# Reshaping a nanobody against Collinsella integration host factor

The target, integration host factor from Collinsella: MDEFDELSDAEIDALTEMDEMGKGIPNPIPLLTKEERSAASQKAIETRRTRMRLKREMKEGNLSVAAAIELPVMRRMKVFEFIRAIPGIGPNRAREFMLANSIADNRRVGGLSKHRRAQVIALGGER

The starting nanobody: QVQLQESGGGLVQAGGSLRLSCAASGGTSSIKAMGWFRQAPGKEREFVAASNWRGGNTYYADSVRGRFTISRDNAKNTVYLEMNSLKPEDTAVYYCAATHIYLSGSLRTDLYIFWGQGTQVTVSS

Predicted starting complex, target first:
């Protein structure tokens, strides 16, 4: 469980979502049972597969950034990962964009301000 | 913004039929798929049926396949759910949903952007 090869990004995202559910509550949600961890892992795998398909559609030009950024399934994706799915945007361009717009490395799509969200959309639509 | 309005819910005896409607308005040219979900008390919202706005692809939950039929009227921006052979287990609030993507078999709520307020369906034994 502690090795990176045993957890997908989607599995980490699902666990992060469960942690975030507890943040606004004085008593955080109790530790997960074995059955709950297994269900969380399956949900994480399904989320990763769904995000991979949507990123492929973005790279192929079949899904616009404006449409993709509105999907709740993308909300917990890291901004860096999301931006890299934009056609023509490689890792260097994505890092430059995040620095230029003061977007932290750990920022997730759902955490973008209205202004930064508009800047991400413009990045995809300038072509 | 896209707004969705459900209608056609109500009370029916087991074995009966109902037809739900969902009319979409505002910005509807961006809709690529619409569908129905339902939520029974104490349970999670679950997929029922969906249709891509273009082409013939429709999708059904196993629990309703053969009993429910989704259809659409593009001229009215409306989707319908014809529910036949209703069972008490079908009792739930039924929600219409819409999204900007074409579906490829996914049943996930987090692919849908717009949601109606829901319509109650109650099936008495």
């Amino acid at each position: 469980m502690d090795e990176f090869d045993e957890l997908s990004d989607a599995e980490i995202d699902a666990l992060t979502e469960m942690d975030e559910m507890g943040k606004g509550i004085p008593n955080p949600i109790p530790l997960l049972t074995k059955e709950e961890r297994s269900a969380a892992s399956q949900k994480a795998i399904e989320t990763r597969r769904t995000r991979m398909r949507l990123k492929r559609e973005m790279k192929e030009g079949n899904l616009s950034v404006a449409a993709a950024i509105e999907l709740p399934v993308m909300r917990r994706m890291k901004v860096f990962e999301f931006i890299r799915a934009i056609p023509g945007i490689g890792p260097n361009r994505a890092r430059e964009f995040m620095l230029a717009n003061s977007i932290a490395d750990n920022r997730r799509v759902g955490g973008l301000s209205k202004h930064r969200r508009a800047q991400v959309i413009a990045l995809g639509g300038e072509r | 913004q896209v707004q969705l309005q459900e209608s056609g819910g109500g009370l029916v005896q087991a074995g009966g039929s109902l037809r739900l409607s969902c009319a979409a308005s505002g910005g509807t040219s961006s809709i690529k798929a619409m569908g129905w979900f339902r939520q029974a008390p104490g349970k999670e919202r679950e997929f029922v049926a969906a249709s891509n706005w273009r082409g013939g692809n429709t999708y059904y939950a196993d629990s309703v396949r053969g009993r429910f039929t989704i259809s659409r009227d593009n001229a009215k921006n409306t989707v319908y759910l014809e529910m036949n052979s209703l069972k008490p287990e079908d009792t739930a609030v039924y929600y219409c949903a819409a999204t900007h993507i074409y579906l490829s078999g996914s049943l996930r709520t987090d692919l849908y952007i717009f949601w109606g307020q829901g319509t109650q369906v109650t099936v008495s034994s």

The site is mostly helical. Target Thr47, Thr50 and Arg53 offer polar groups, while Leu54, Leu63, Ala67, Leu71, Pro72 and Val73 provide nonpolar surface. The binder reaches it through its CDR3 loop. Numbering runs sequentially along each chain, without an antibody scheme.

All structures and effects on binding here are computed, and none has been tested experimentally. Each design is compared with the incumbent, the best so far.

## CDR3 and the neighboring CDR2

Does swapping binder threonine 109 to serine reduce affinity for the target?

Prediction: No, it raises it, and this design becomes the incumbent. Neither side chain keeps steady contact with the target. However, in CDR2, binder Asn52 now packs against and hydrogen-bonds to target Thr16, and binder Asn57 bonds to that residue's backbone. Removing a methyl group may help indirectly, by letting the loops settle differently.

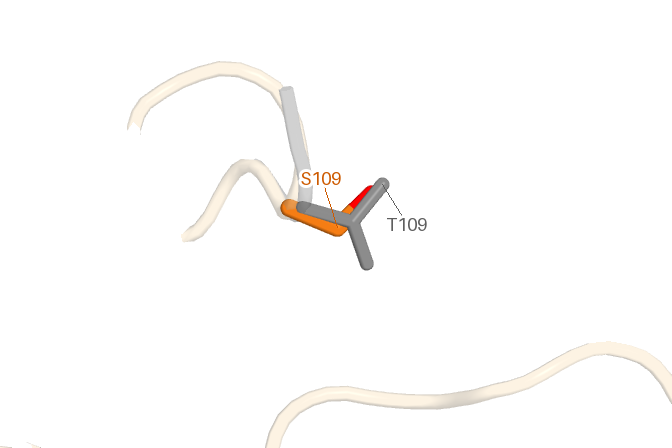
Threonine 109 to serine, with the old side chain gray, the new one orange and no target residue (blue in other close-ups) near enough to draw. Only one of the repeated predictions is pictured each time, with dashes for its possible hydrogen bonds; only those that persist from model to model count as bonds in the text.

Would swapping binder threonine 99 to serine, tyrosine 102 to threonine and leucine 111 to isoleucine strengthen the grip?

Prediction: No, it weakens the grip greatly. Position 99 loses its light touch on target Leu71, and position 102 stops packing against target Ile12 and Thr16. Leu111 rested on target Val73, whereas Ile111 only grazes Thr50, Leu71 and Val73. The binder shifts, losing CDR2 contacts with target Thr16 and Leu7. Poorer packing is a plausible cause, but no single swap can be blamed.

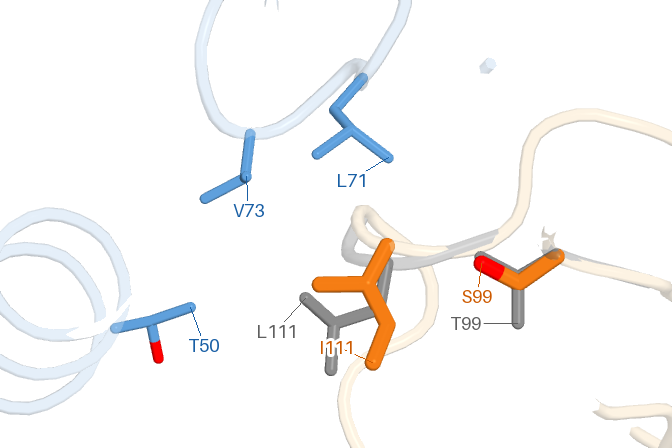
Leucine 111 to isoleucine and threonine 99 to serine, with target Thr50, Leu71 and Val73.

Would a design with binder glycine 55 to leucine, isoleucine 101 to leucine and serine 104 to arginine be preferred over the incumbent?

Prediction: No, the incumbent binds far better, and the variant has no reliable placement. In the incumbent, Gly55 brushes target Asp9 and Asp13, Ile101 packs against Leu63 and Leu71, and Ser104 lies against Thr16 and Arg53. An arginine beside target Arg53 could be repelled, though the other swaps may matter as much.

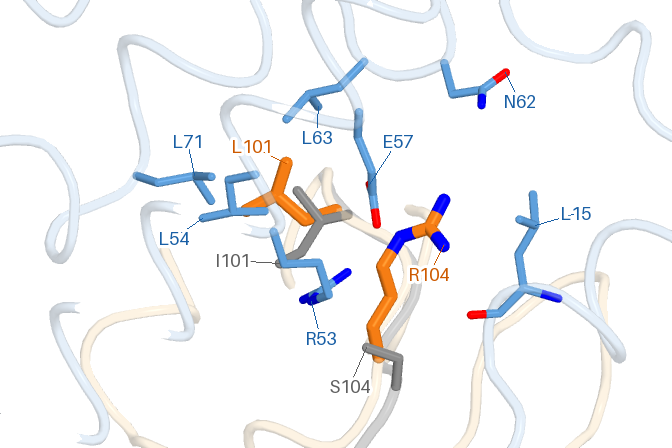
Serine 104 to arginine and isoleucine 101 to leucine, overlaid on the incumbent's pose near target Arg53, Leu54, Leu63 and Leu71.

Would ordering binder isoleucine 101 to valine with leucine 107 to phenylalanine give me a better binder?

Prediction: No, a worse one. Val101 still packs against target Leu63 and Leu71, with one carbon fewer to offer. Phe107 loses the leucine's faint contact with target Met18. The binder shifts, and CDR2 again lets go of target Thr16 and Leu7. Either swap could be responsible.

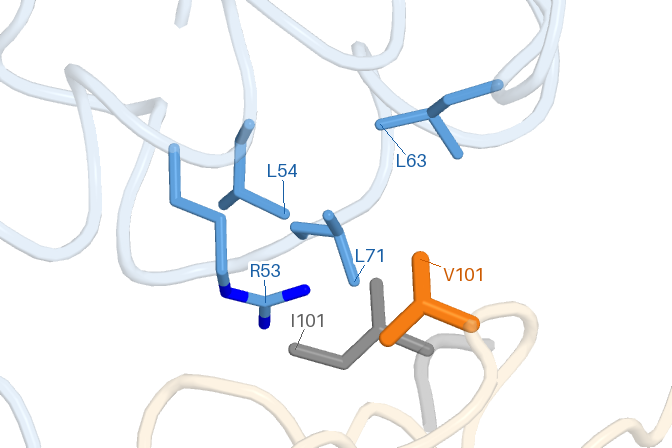
Isoleucine 101 to valine, with target Arg53, Leu54, Leu63 and Leu71.

## The contacts around target Ala67, Arg53 and Thr47

Does swapping binder glycine 55 to arginine, histidine 100 to leucine and serine 106 to aspartate reduce affinity?

Prediction: No, it raises it, and all three swaps join the incumbent. Ser106 only grazed target Thr50, but Asp106 forms a salt bridge with target Arg53. Leu100 packs against target Ala67 as histidine did, a natural pairing of nonpolar side chains. Arg55 has no steady contact, where glycine brushed target Asp9 and Asp13. The salt bridge is an appealing explanation, but is not isolated here. The binder also shifts and loses its CDR2 contacts with target Thr16 and Leu7, so these appear dispensable.

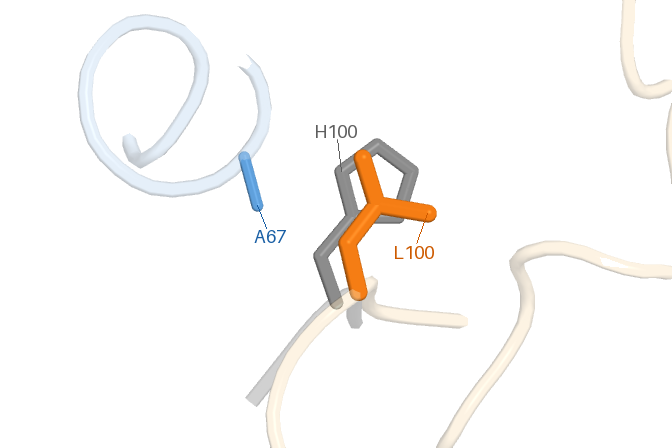
Histidine 100 to leucine, beside target Ala67.

Would swapping binder leucine 100 to tyrosine and aspartate 110 to phenylalanine tighten the grip?

Prediction: No, it loosens it sharply, leaving no dependable pose. In the incumbent, Leu100 rests on target Ala67, while Asp110 packs against Pro72 and Val73 and shares a backbone-to-backbone hydrogen bond with Val73. Either bulky ring might disturb that close fit.

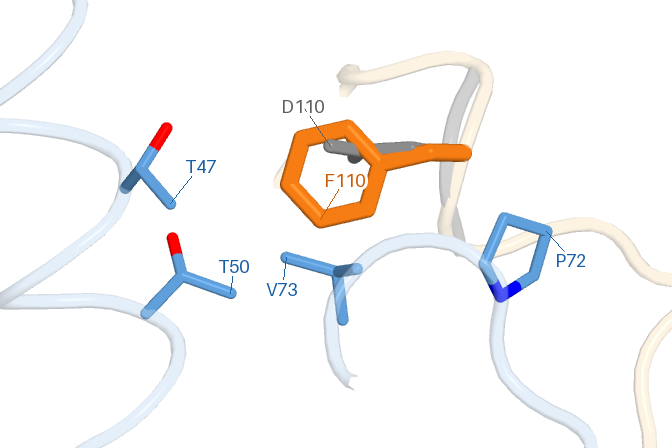
Aspartate 110 to phenylalanine, overlaid on the incumbent's pose near target Thr47, Thr50, Pro72 and Val73.

Would the variant with binder arginine 108 to tyrosine be preferred for engaging the target?

Prediction: No, the incumbent binds much better. Arg108 hydrogen-bonds to target Thr47 and packs against Thr47 and Thr50. Tyr108 instead lies against target Lys43 and Glu46. Binder Ile101 gains packing on target Leu54, and the backbone of binder Tyr102 bonds to Arg53, but these do not compensate. This lone swap suggests that arginine's flexible reach and hydrogen-bond donors suit the threonines.

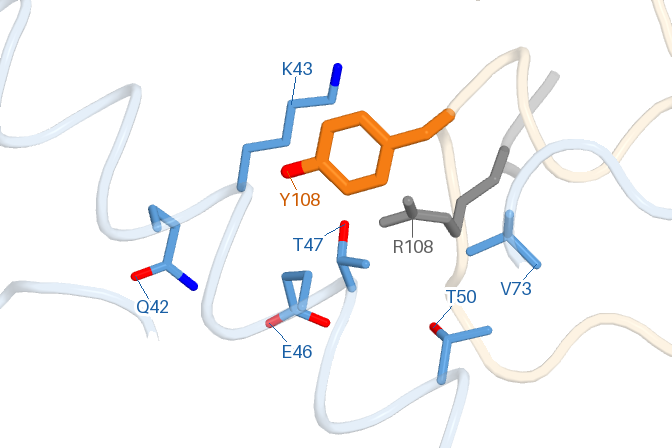
Arginine 108 to tyrosine, with target Lys43, Glu46, Thr47 and Thr50.

## The CDR3 stem and the patch around target Leu71

Would ordering binder threonine 99 to serine alone give me a better binder?

Prediction: No, a far worse one. Both residues make only glancing contact with target Leu71, so the contacts do not explain the loss. Threonine's methyl group may support the base of CDR3. This swap may also have contributed to the earlier triple design's decline.

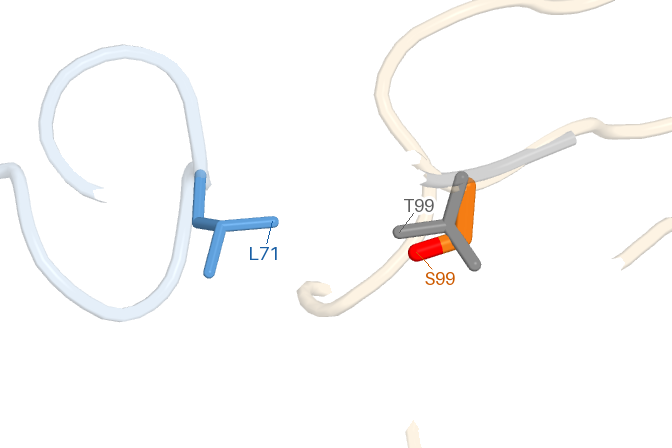
Threonine 99 to serine, beside target Leu71.

Does swapping binder isoleucine 101 to valine and aspartate 106 to serine lower affinity?

Prediction: Yes, severely, and no convincing pose emerges. The design shortens the side chain that packs against target Leu63 and Leu71, and removes the charge that pairs with target Arg53. Weakening both holds may be too much, although their shares cannot be separated.

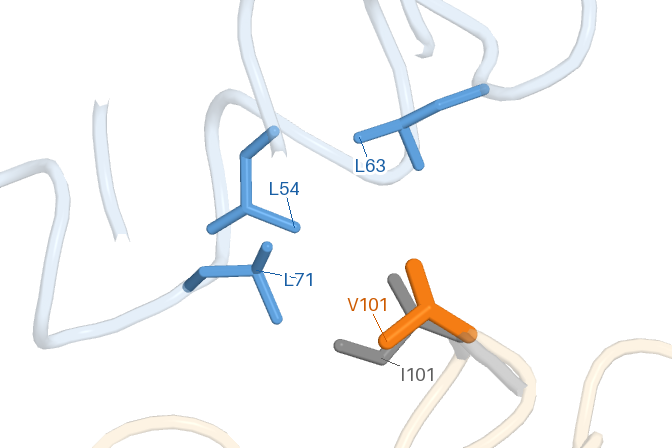
Isoleucine 101 to valine, overlaid on the incumbent's pose near target Leu54, Leu63 and Leu71.

Would swapping binder tyrosine 102 to tryptophan and tyrosine 112 to phenylalanine strengthen the grip?

Prediction: Yes, it strengthens binding, and both swaps are carried forward. Position 102 has no steady target contact before or after, and position 112 still just skims target Pro72. The changes lie elsewhere: binder Ile101 gains packing on target Leu54, and binder Leu103 settles against Arg53 and Leu54. Binder Asp106 gives up its salt bridge and now hydrogen-bonds to target Thr50, while binder Leu111 leaves Val73. The new rings may reshape the loop so that its aliphatic side chains fit better.

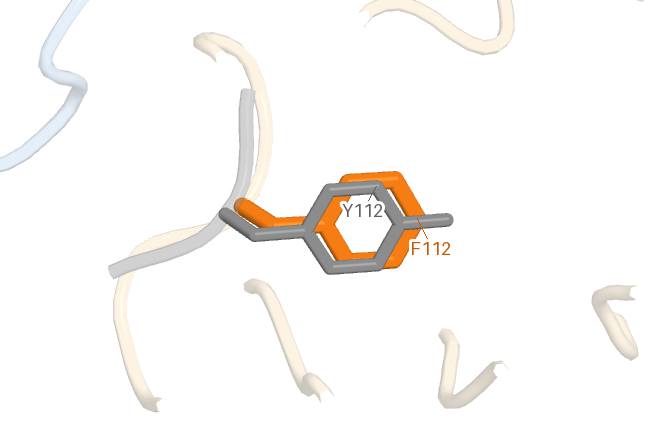
Tyrosine 112 to phenylalanine, with no target residue close enough to draw.

## The CDR3 tip and the loop beside target Val73

Would a design with binder serine 104 to threonine and aspartate 110 to serine be preferred over the incumbent?

Prediction: No, the incumbent binds far better, and the variant's placement is uncertain. In the incumbent, the Ser104 backbone bonds to target Arg53, while Asp110 lies against Pro72 and Val73 and bonds to the Val73 backbone. Both new residues could in principle keep these backbone bonds, so the trouble may be loop shape.

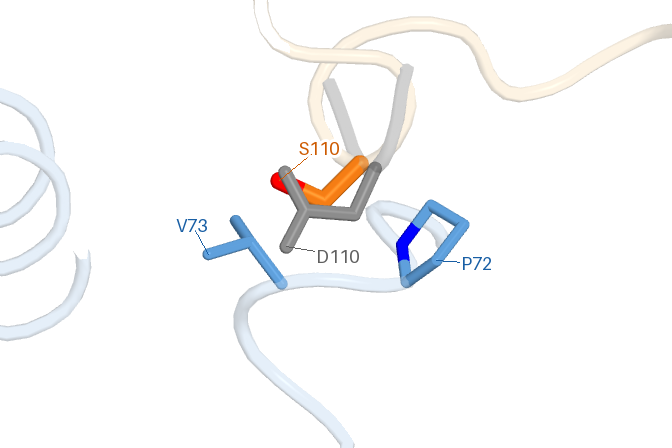
Aspartate 110 to serine, overlaid on the incumbent's pose near target Pro72 and Val73.

Would ordering binder aspartate 106 to serine alone improve on the binder I have?

Prediction: No, it gives a much worse one. Asp106 packs against and hydrogen-bonds to target Thr50, whereas Ser106 merely grazes Arg53, and the binder shifts. This isolates the aspartate's value even without its salt bridge. Its carboxylate probably accepts a hydrogen bond at a reach that serine cannot match.

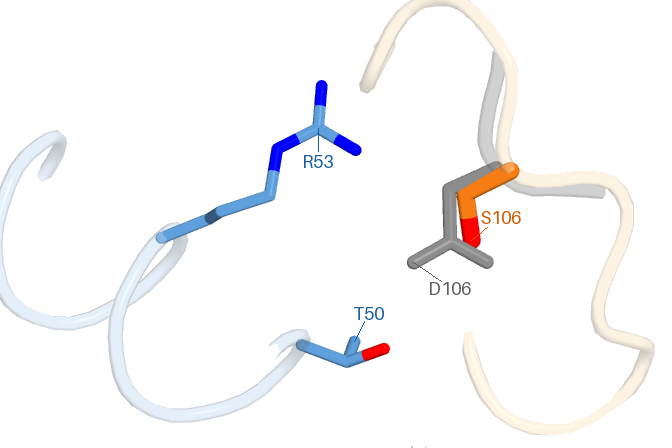
Aspartate 106 to serine, with target Thr50 and Arg53.

Does swapping binder threonine 99 to valine and aspartate 110 to tyrosine reduce affinity?

Prediction: Yes, greatly, with no trustworthy pose. Thr99 lightly touches target Leu71, and valine keeps its shape but lacks its hydroxyl. Tyrosine puts a large ring where Asp110 meets target Pro72 and Val73. Either change might unsettle CDR3.

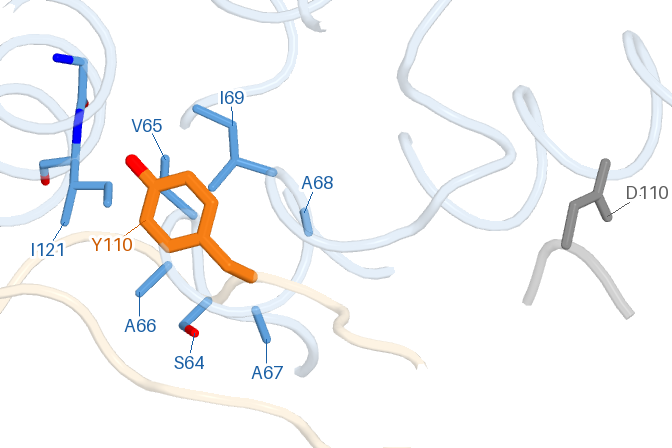
Aspartate 110 to tyrosine, overlaid on the incumbent's pose, with target Ser64 through Ile69, Val120 and Ile121.

Would swapping binder leucine 103 to tryptophan and aspartate 106 to glutamate firm up the grip?

Prediction: No, the grip is far weaker, and the binder cannot be placed reliably. In the incumbent, Leu103 fits against target Arg53 and Leu54, and Asp106 bonds to Thr50. Glutamate keeps the charge but is longer, and tryptophan is much bulkier than leucine, so either may overfill the space along this helix.

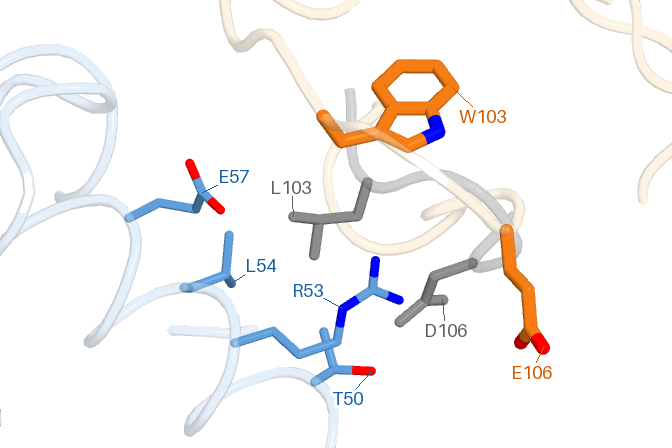
Leucine 103 to tryptophan and aspartate 106 to glutamate, overlaid on the incumbent's pose near target Thr50, Arg53, Leu54 and Glu57.

Would the variant with binder serine 104 to threonine and aspartate 110 to isoleucine be the preferred design?

Prediction: No, the incumbent binds much better, and again no pose is credible. Both new side chains branch next to the backbone, which could strain the incumbent's backbone bonds to target Arg53 and Val73. Small, aliphatic and aromatic replacements for Asp110 all fare badly, but always alongside another swap, so its importance remains an inference.

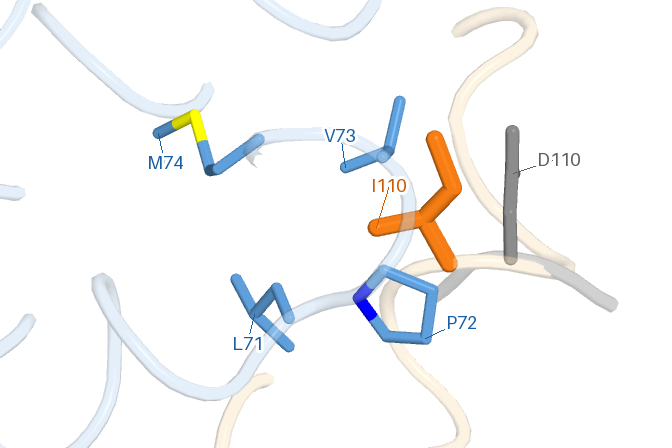
Aspartate 110 to isoleucine, overlaid on the incumbent's pose near target Leu71, Pro72, Val73 and Met74.

Would ordering binder leucine 103 to phenylalanine give me a better binder?

Prediction: No, a far worse one. Leu103 packs against target Arg53 and Leu54, but Phe103 holds no steady contact. Binder Ile101 also loses Leu54, Ser104 its bond to Arg53, and Asp106 its packing on Thr50. Regaining the Asp106 salt bridge and binder Leu111's contact with Val73 is not enough. As the tryptophan design also suggests, a ring seems to fit poorly here.

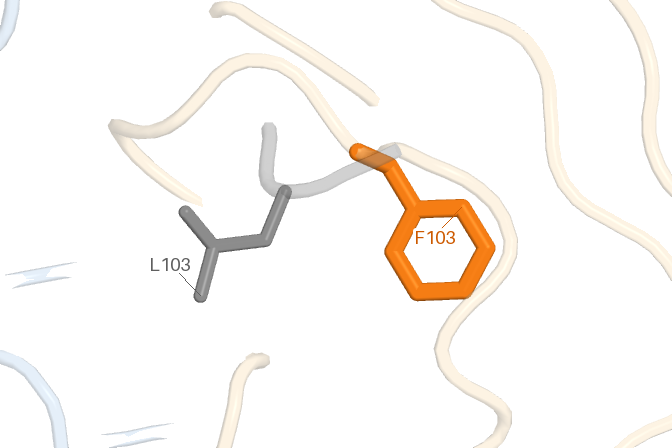
Leucine 103 to phenylalanine, with no target residue close enough to draw.

## The whole interface

The best design carries threonine 109 to serine, glycine 55 to arginine, histidine 100 to leucine, serine 106 to aspartate, tyrosine 102 to tryptophan and tyrosine 112 to phenylalanine. It is predicted to bind far better than the start, with a confidently modeled interface.

Its sequence: QVQLQESGGGLVQAGGSLRLSCAASGGTSSIKAMGWFRQAPGKEREFVAASNWRRGNTYYADSVRGRFTISRDNAKNTVYLEMNSLKPEDTAVYYCAATLIWLSGDLRSDLFIFWGQGTQVTVSS

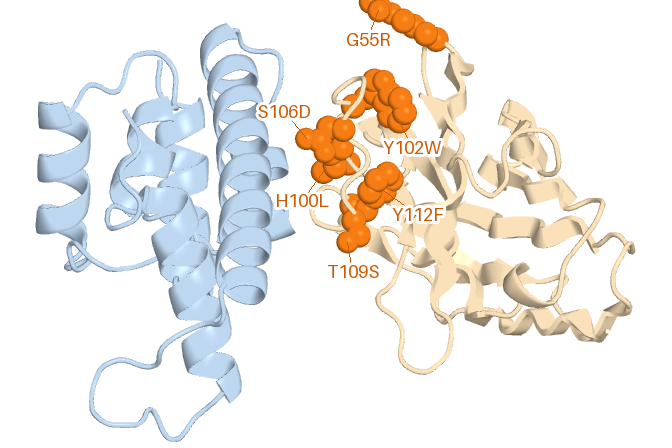
The final complex, with the target pale blue, the binder pale orange and the side chains that differ from the start as orange spheres.

What does this target want from a binder?

The predictions favor aliphatic CDR3 side chains on its nonpolar surface. Binder Leu100 covers target Ala67, Ile101 meets Leu54, Glu57, Leu63 and Leu71, and Leu103 lies against Arg53 and Leu54. Binder Leu111 packs against target Thr50 and Leu54, and Ile113 against Glu70 and Leu71.

They also favor well-placed polar partners: binder Asp106 for target Thr50, and Arg108 for Thr47. Binder Ser104 and Asp110 supply backbone bonds to target Arg53 and Val73 and seem best kept, though neither is tested alone. Residues with little or no target contact matter too, with threonine favored at binder position 99 and serine at 109.

The clearest swaps to avoid in the binder are phenylalanine at 103, tyrosine at 108, and serine at 99 or 106. Across these models, a close CDR3 fit appears to count for more than keeping the CDR2 contacts or the salt bridge to target Arg53.